Engineer: The target is a DUF4251 domain-containing protein from Prevotellaceae.

Target sequence: MPRIFFIFAMLLAIVPSASAQQSLEQSKRSSPSINVPISDTLTGTFYNDDIGLRLHVDLGKERLIVPGMAFLGPVFAYMDGRIYGSWMLVKKEVKNGKAILRFTNEIGSDSQDVELTQTADGNYFYRTLGGNNVKKVVGRRLVKIADSMPMKRRALDQ

Starting minibinder sequence: PFFKSEKDFREFEKRYEKAEKIFFRGLRLLLKKYDFLKDSKHDTSSFAANLIALQMVFLKMVFP

Structure prediction before any mutation:
């Protein structure tokens, strides 16, 4: 089988890449009123029980394990809950008091940029950037969840 | 890879097809995690370790 040979050949070829190009995409949406700045060591599980979304975050230490995907090694954050699939963080930036978080889905086919801010009441606000690919299952269909939502914080389970 | 029966070969082929799908899904996720086009400060030793871990998952699925 050619597939068997291909996989075994891949075991022998681990190639680090040294070249990279940087591109930054910034949100053009206006910020709400002045809020408490997000720490670049933010930790917690951020959740909204009405929608069922959970963000598990440790921006200071890459230590979280995505359930069922231990081969990924530790990540800084992942999303789960009453949504279709789990999403892992692939890029993070804390800038202008906000966390800008890029997630990819379980199969690597989609991405979702998320803005997380802390509001003056000590709670948090989740906002999708560049559209919303995060969905839930309703019957036999996938339906987008809300584009933004308030979030509460609790301690990480890990 | 000497198979003693047609059933043994069919079971091997089924495990291999399943393992291959999971391996390529996992490889895509690892490439997204270590996206060299978006971040020049990536850790190649961690990528290698995670890729080896994914290869071990594949091998365990094919040869349990």
């Amino acid at each position: 089988m050619p597939r068997i040979f291909f996989i075994f050949a891949m075991l022998l070829a681990i190639v680090p890449s040294a070249s990279a190009q940087q591109s930054l995409e910034q949100s053009k949406r206006s910020s709400p009123s002045i809020n408490v700045p997000i720490s670049d060591t933010l930790t917690g599980t951020f959740y909204n029980d009405d929608i069922g979304l959970r963000l598990h975050v440790d921006l200071g230490k890459e230590r979280l394990i995505v359930p069922g995907m231990a081969f990924l090694g530790p990540v800084f954050a992942y999303m789960d809950g009453r949504i279709y699939g789990s999403w892992m963080l692939v890029k993070k930036e804390v800038k202008n008091g906000k966390a800008i978080l890029r997630f990819t889905n379980e199969i690597g086919s989609d991405s979702q940029d998320v803005e997380l801010t802390q509001t003056a009441d000590g709670n948090y606000f989740y906002r999708t950037l560049g559209g919303n690919n995060v969905k839930k299952v309703v019957g036999r269909r996938l339906v987008k969840i809300a584009d933004s939502m308030p979030m509460k914080r609790r301690a990480l389970d890990q | 890879p000497f198979f003693k029966s047609e059933k043994d070969f069919r079971e091997f082929e089924k495990r291999y097809e399943k393992a291959e799908k999971i391996f390529f899904r996992g490889l895509r996720l690892l490439l997204k995690k270590y996206d060299f086009l978006k971040d020049s400060k990536h850790d190649t030793s961690s990528f290698a370790a995670n890729l080896i871990a994914l290869q071990m998952v594949f091998l365990k699925m094919v040869f349990p």

Analyst: All structures and binding outcomes here are computed, not measured.

Engineer: What does R28E do in the binder's first helix?

Analyst: Predicted binding is reduced. R28 rests against target G108, and with glutamate the binder has no reliable placement. The shorter, oppositely charged side chain may suit that loop poorly.

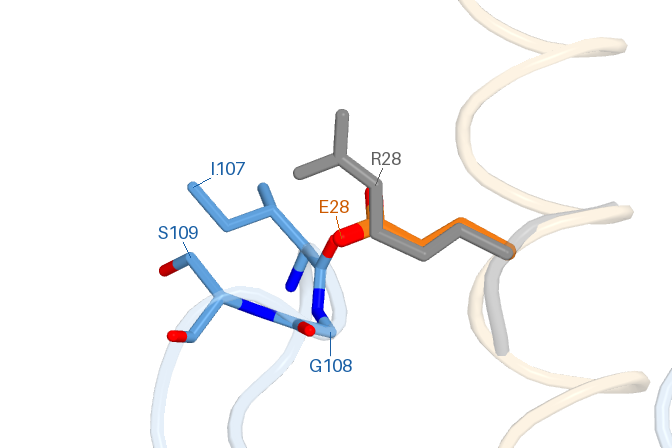
R28E near target I107, G108 and S109, with the old side chain gray, the new one orange and target residues blue. These views use one predicted model apiece and draw its polar contacts as dashes; the text counts only contacts that most of the models share.

Engineer: And L30F, in the same helix?

Analyst: It is inferior by the score. L30 sits against target F71 and L72, and phenylalanine leaves the docking uncertain. The ring is still hydrophobic but perhaps too bulky.

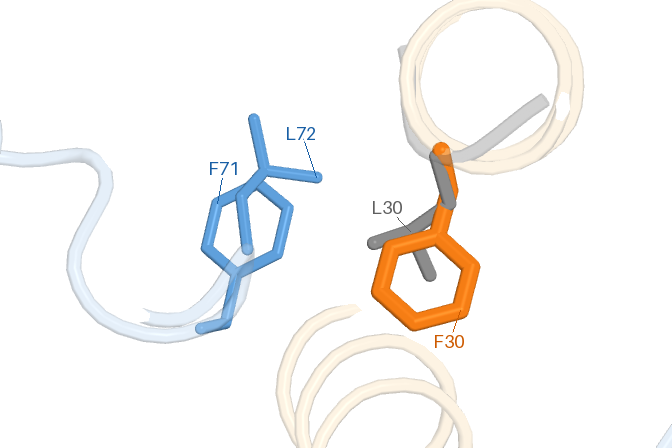
L30F beside target F71 and L72.

Engineer: How about S40F, at the end of that helix?

Analyst: Predicted binding is reduced. Binder S40 has no lasting target contact, so no lost interaction explains why the candidate fails to dock convincingly.

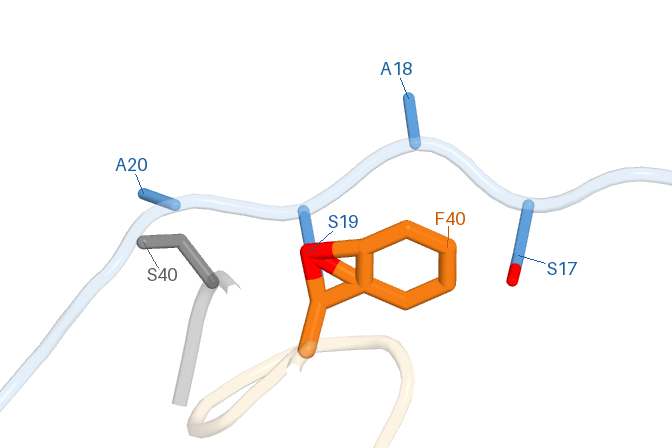
S40F with target S17, A18, S19 and A20.

Engineer: What happens with R25E?

Analyst: This candidate is inferior by the score. R25 lies against target I107, while the glutamate version finds no dependable pose. Arginine's longer chain may cover that isoleucine better, and target E106 could repel an acid.

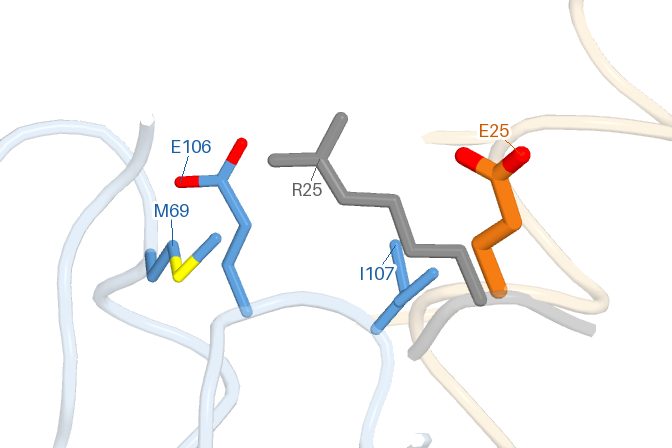
R25E near target M69, E106 and I107.

Engineer: What about F36Y in the first helix?

Analyst: Predicted binding is essentially unchanged. F36 only grazes target S19 and A20, and tyrosine makes no consistent contact, so little is at stake in this pose.

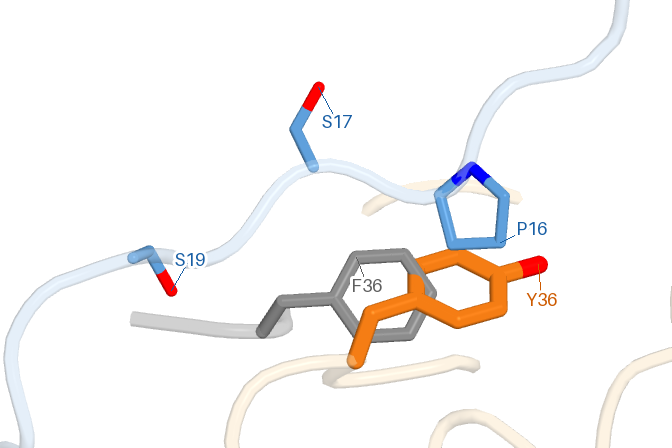
F36Y with target P16, S17 and S19.

Engineer: Back at binder position 30, what does L30S give?

Analyst: A candidate far inferior by the score, with no trustworthy pose. Small, polar serine presumably cannot cover target F71 and L72. Taken with L30F, this suggests the site prefers a hydrophobe of leucine's size and shape.

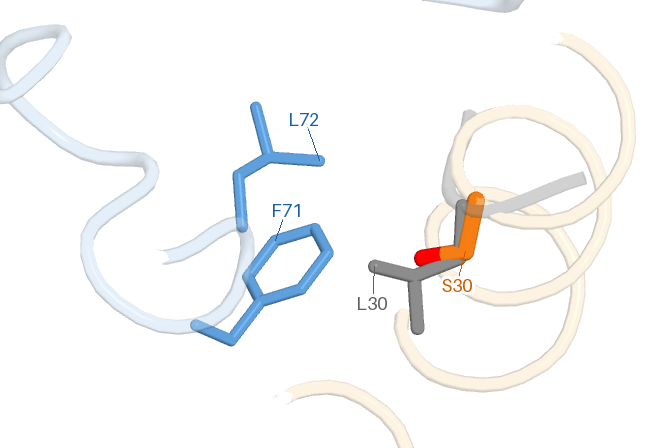
L30S beside target F71 and L72.

Engineer: And V57A, in the second helix?

Analyst: Predicted binding is reduced. V57 merely brushes target F71, yet alanine makes the placement uncertain. So light a contact hardly explains that, though valine may support the binder's own packing.

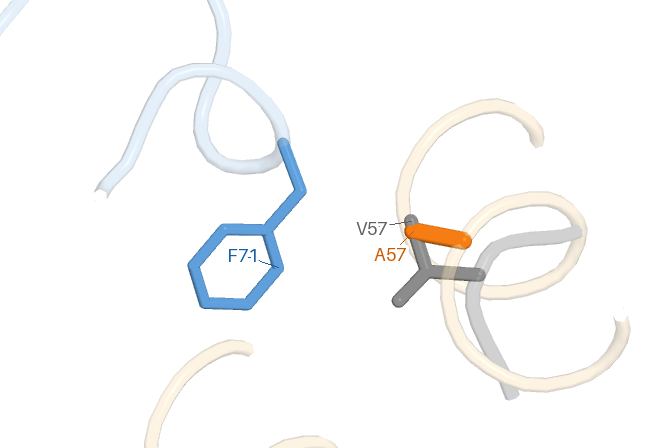
V57A near target F71.

Engineer: How does K38S fare, late in the first helix?

Analyst: It is about level with the template by the score. Neither side chain holds a target contact. The pose shifts and binder Y16 loses its packing and backbone hydrogen bond with target R3, at no evident cost.

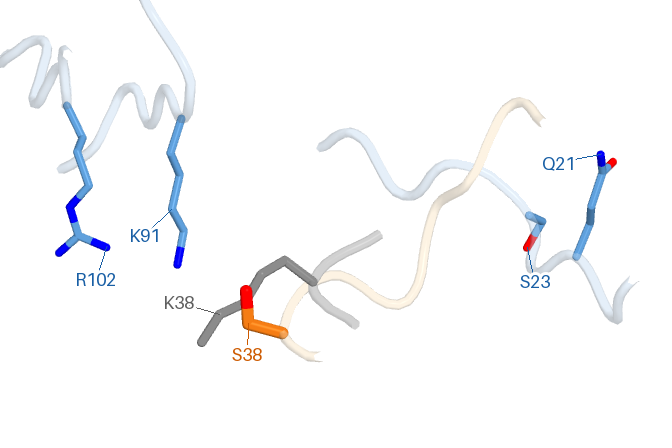
K38S with target Q21, S23, K91 and R102.

Engineer: What does R28Y do?

Analyst: It is inferior by the score. Arginine's contact with target G108 gives way to an unresolved pose. Since glutamate also falls short, length, flexibility or positive charge may matter here.

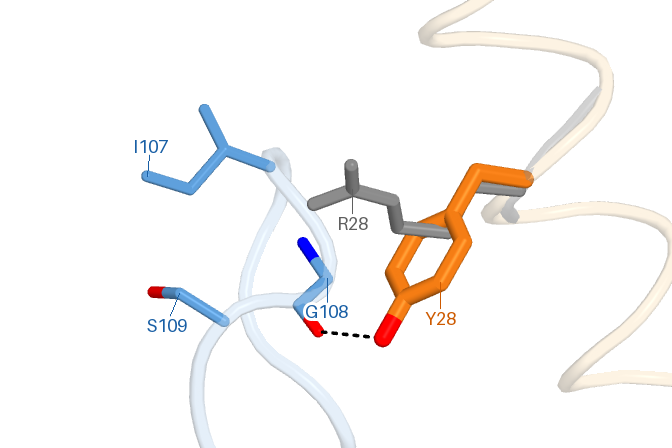
R28Y near target I107, G108 and S109.

Engineer: And I22T in the first helix?

Analyst: Predicted binding stays about the same. Neither isoleucine nor threonine engages the target, which probably explains why added polarity is tolerated.

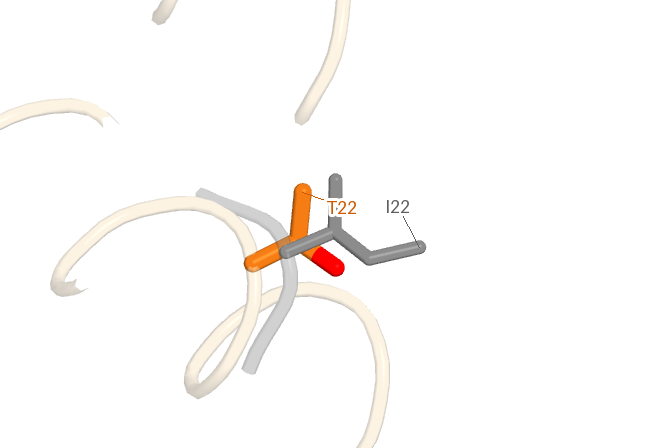
I22T, with no target residue close enough to draw.

Engineer: What about K32L in that helix?

Analyst: Predicted binding is improved, and this becomes the template. Leucine meets target T104 and G108 just as lysine does, so the contacts alone don't explain the gain. An uncharged hydrophobe may be easier to bury against that strand and loop.

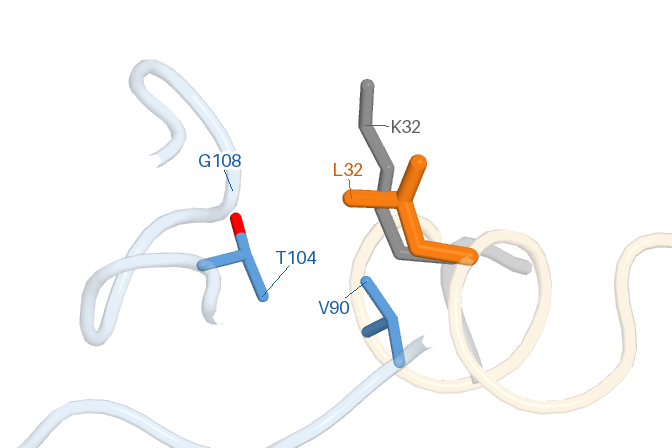
K32L with target V90, T104 and G108.

Engineer: With L32 in place, what does F24Y do?

Analyst: Predicted binding is about unchanged. In this template F24 has no persistent contact. Tyrosine reaches target F6 and I7, and binder F23 also picks up I7, but these additions bring no clear benefit.

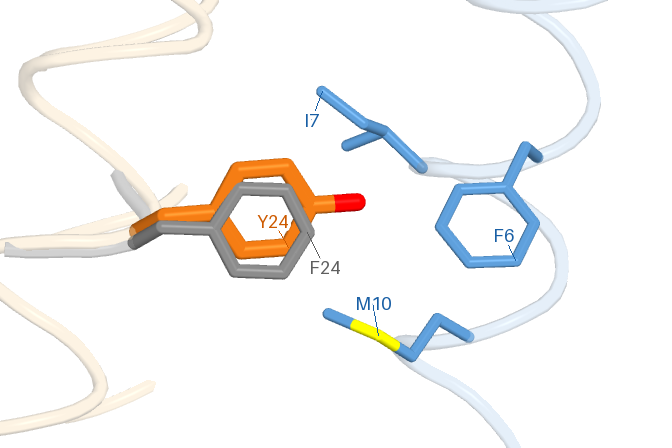
F24Y near target F6, I7 and M10.

Engineer: And F24L?

Analyst: It too is comparable by the score. Leucine, like phenylalanine here, stays mostly clear of the target, so the position seems not to need a ring.

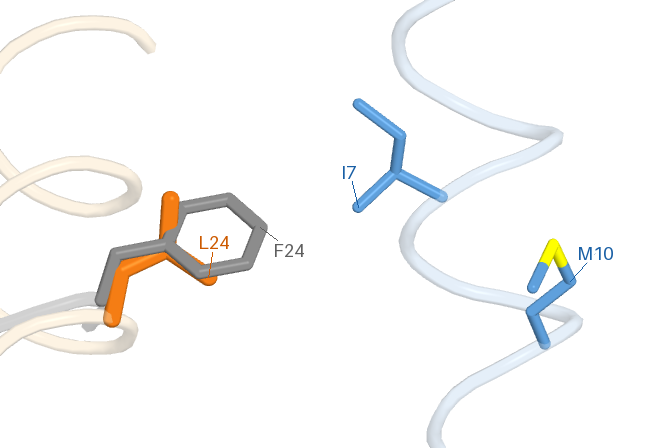
F24L near target I7 and M10.

Engineer: What comes of D39S, near the end of the first helix?

Analyst: Predicted binding is greatly improved, and the edit joins K32L in the template. Neither aspartate nor serine holds onto the target, but the pose shifts. Binder F36 now settles against target F76, V90 and K91, while L32 gives up T104. The gain plausibly comes from seating that ring, though the contacts don't show why removing the acid allows it.

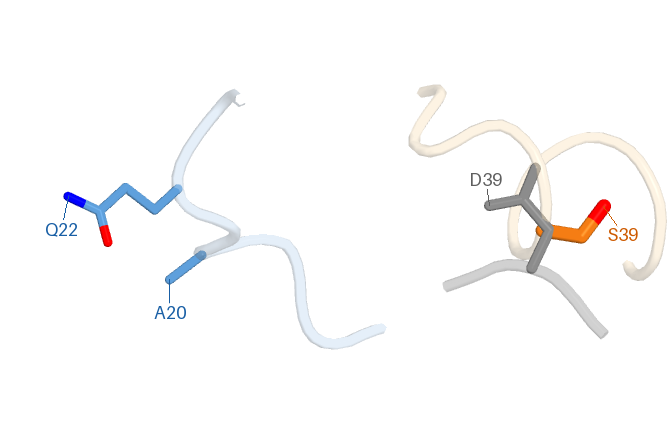
D39S with target A20 and Q22.

Engineer: How does L54V do in the second helix?

Analyst: It is far inferior by the score. Valine still touches target F71, as leucine does, but binder L30 loses its contact with that ring. Valine's branch next to the backbone may disturb how the two helices meet F71.

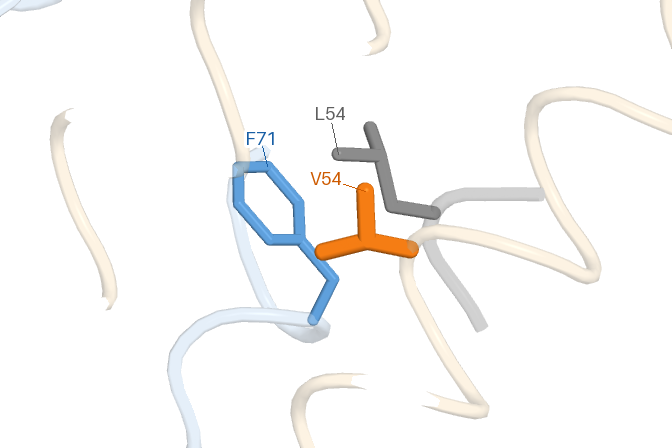
L54V beside target F71.

Engineer: And H42G, in the loop between the binder's helices?

Analyst: Predicted binding is reduced. H42 leans on target F76, a contact glycine cannot keep, and binder L32 also loses target G108. The missing ring and a looser loop could both contribute.

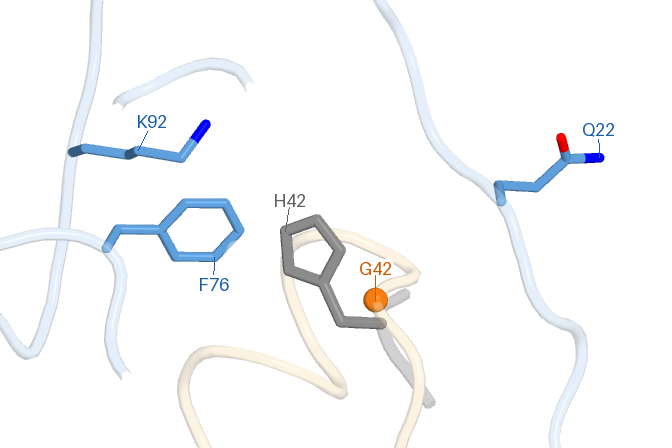
H42G with target Q22, F76 and K92.

Engineer: What about L54N?

Analyst: Predicted binding is roughly unchanged, so the template keeps leucine. Asparagine retains target F71, and binder F24 gains target F6. Asparagine is polar but branches where leucine does, so the contrast with valine suggests shape matters more here than hydrophobicity.

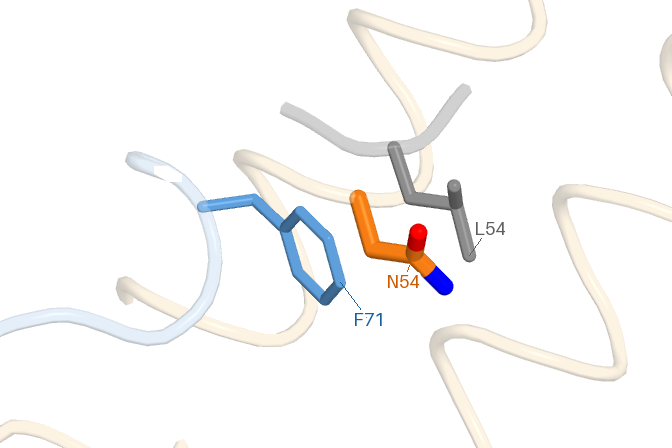
L54N beside target F71.

Engineer: And K41Y, in the binder's loop?

Analyst: Predicted binding is sharply reduced. Neither residue has a stable target contact, but binder F36 comes away from target F76, V90 and K91, while L32 regains T104. This reverses the contact changes from D39S, supporting the inference that the placement of F36 matters.

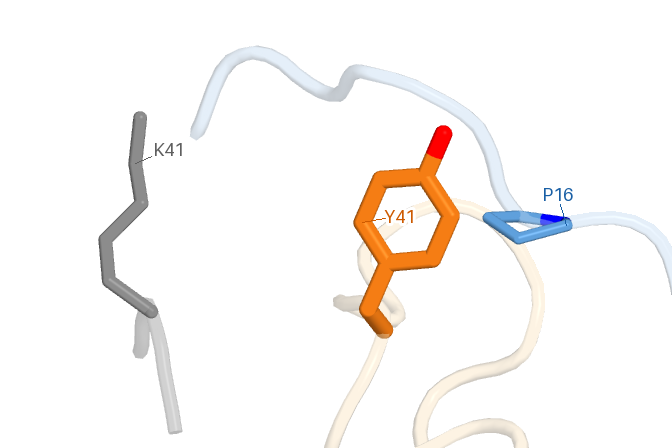
K41Y near target P16.

Engineer: Which design is best overall?

Analyst: The one carrying K32L+D39S, which is far superior to the start by the score and has a confidently predicted interface.

Final sequence: PFFKSEKDFREFEKRYEKAEKIFFRGLRLLLLKYDFLKSSKHDTSSFAANLIALQMVFLKMVFP

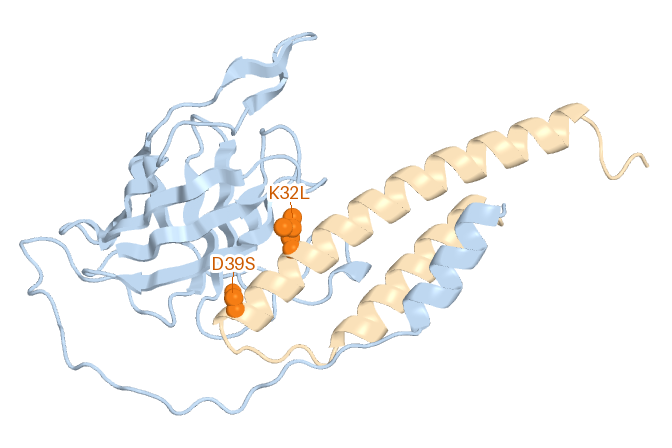
The final complex, with the target pale blue, the binder pale orange and the side chains of K32L+D39S as orange spheres.

Engineer: What does this target want from a binder?

Analyst: The predictions favor well-fitted cover for target F71 and L72, with leucine at binder position 30 and leucine or the similarly branched asparagine at 54. Binder K33 and N50 add hydrogen bonds to the backbone of target L72, and K33 also to that of P74. Along the target's I107 and G108 loop, the preference is for arginines at binder 25 and 28 and leucine at 32, with L29 packed alongside. Binder F36 lies against target F76, V90, K91 and K92, an arrangement seen with serine at 39 and lysine at 41, and binder H42 also covers F76. Binder Y16, E20, F23, F24 and Q55 meet the target's N-terminal helix, although contacts gained or lost there have little apparent effect.

The predictions disfavor glutamate at binder 25 or 28, tyrosine at 28, phenylalanine or serine at 30, valine at 54, alanine at 57 and glycine at 42. They also argue against aromatic rings at binder 40 and 41, even though those positions make no lasting contact with the target.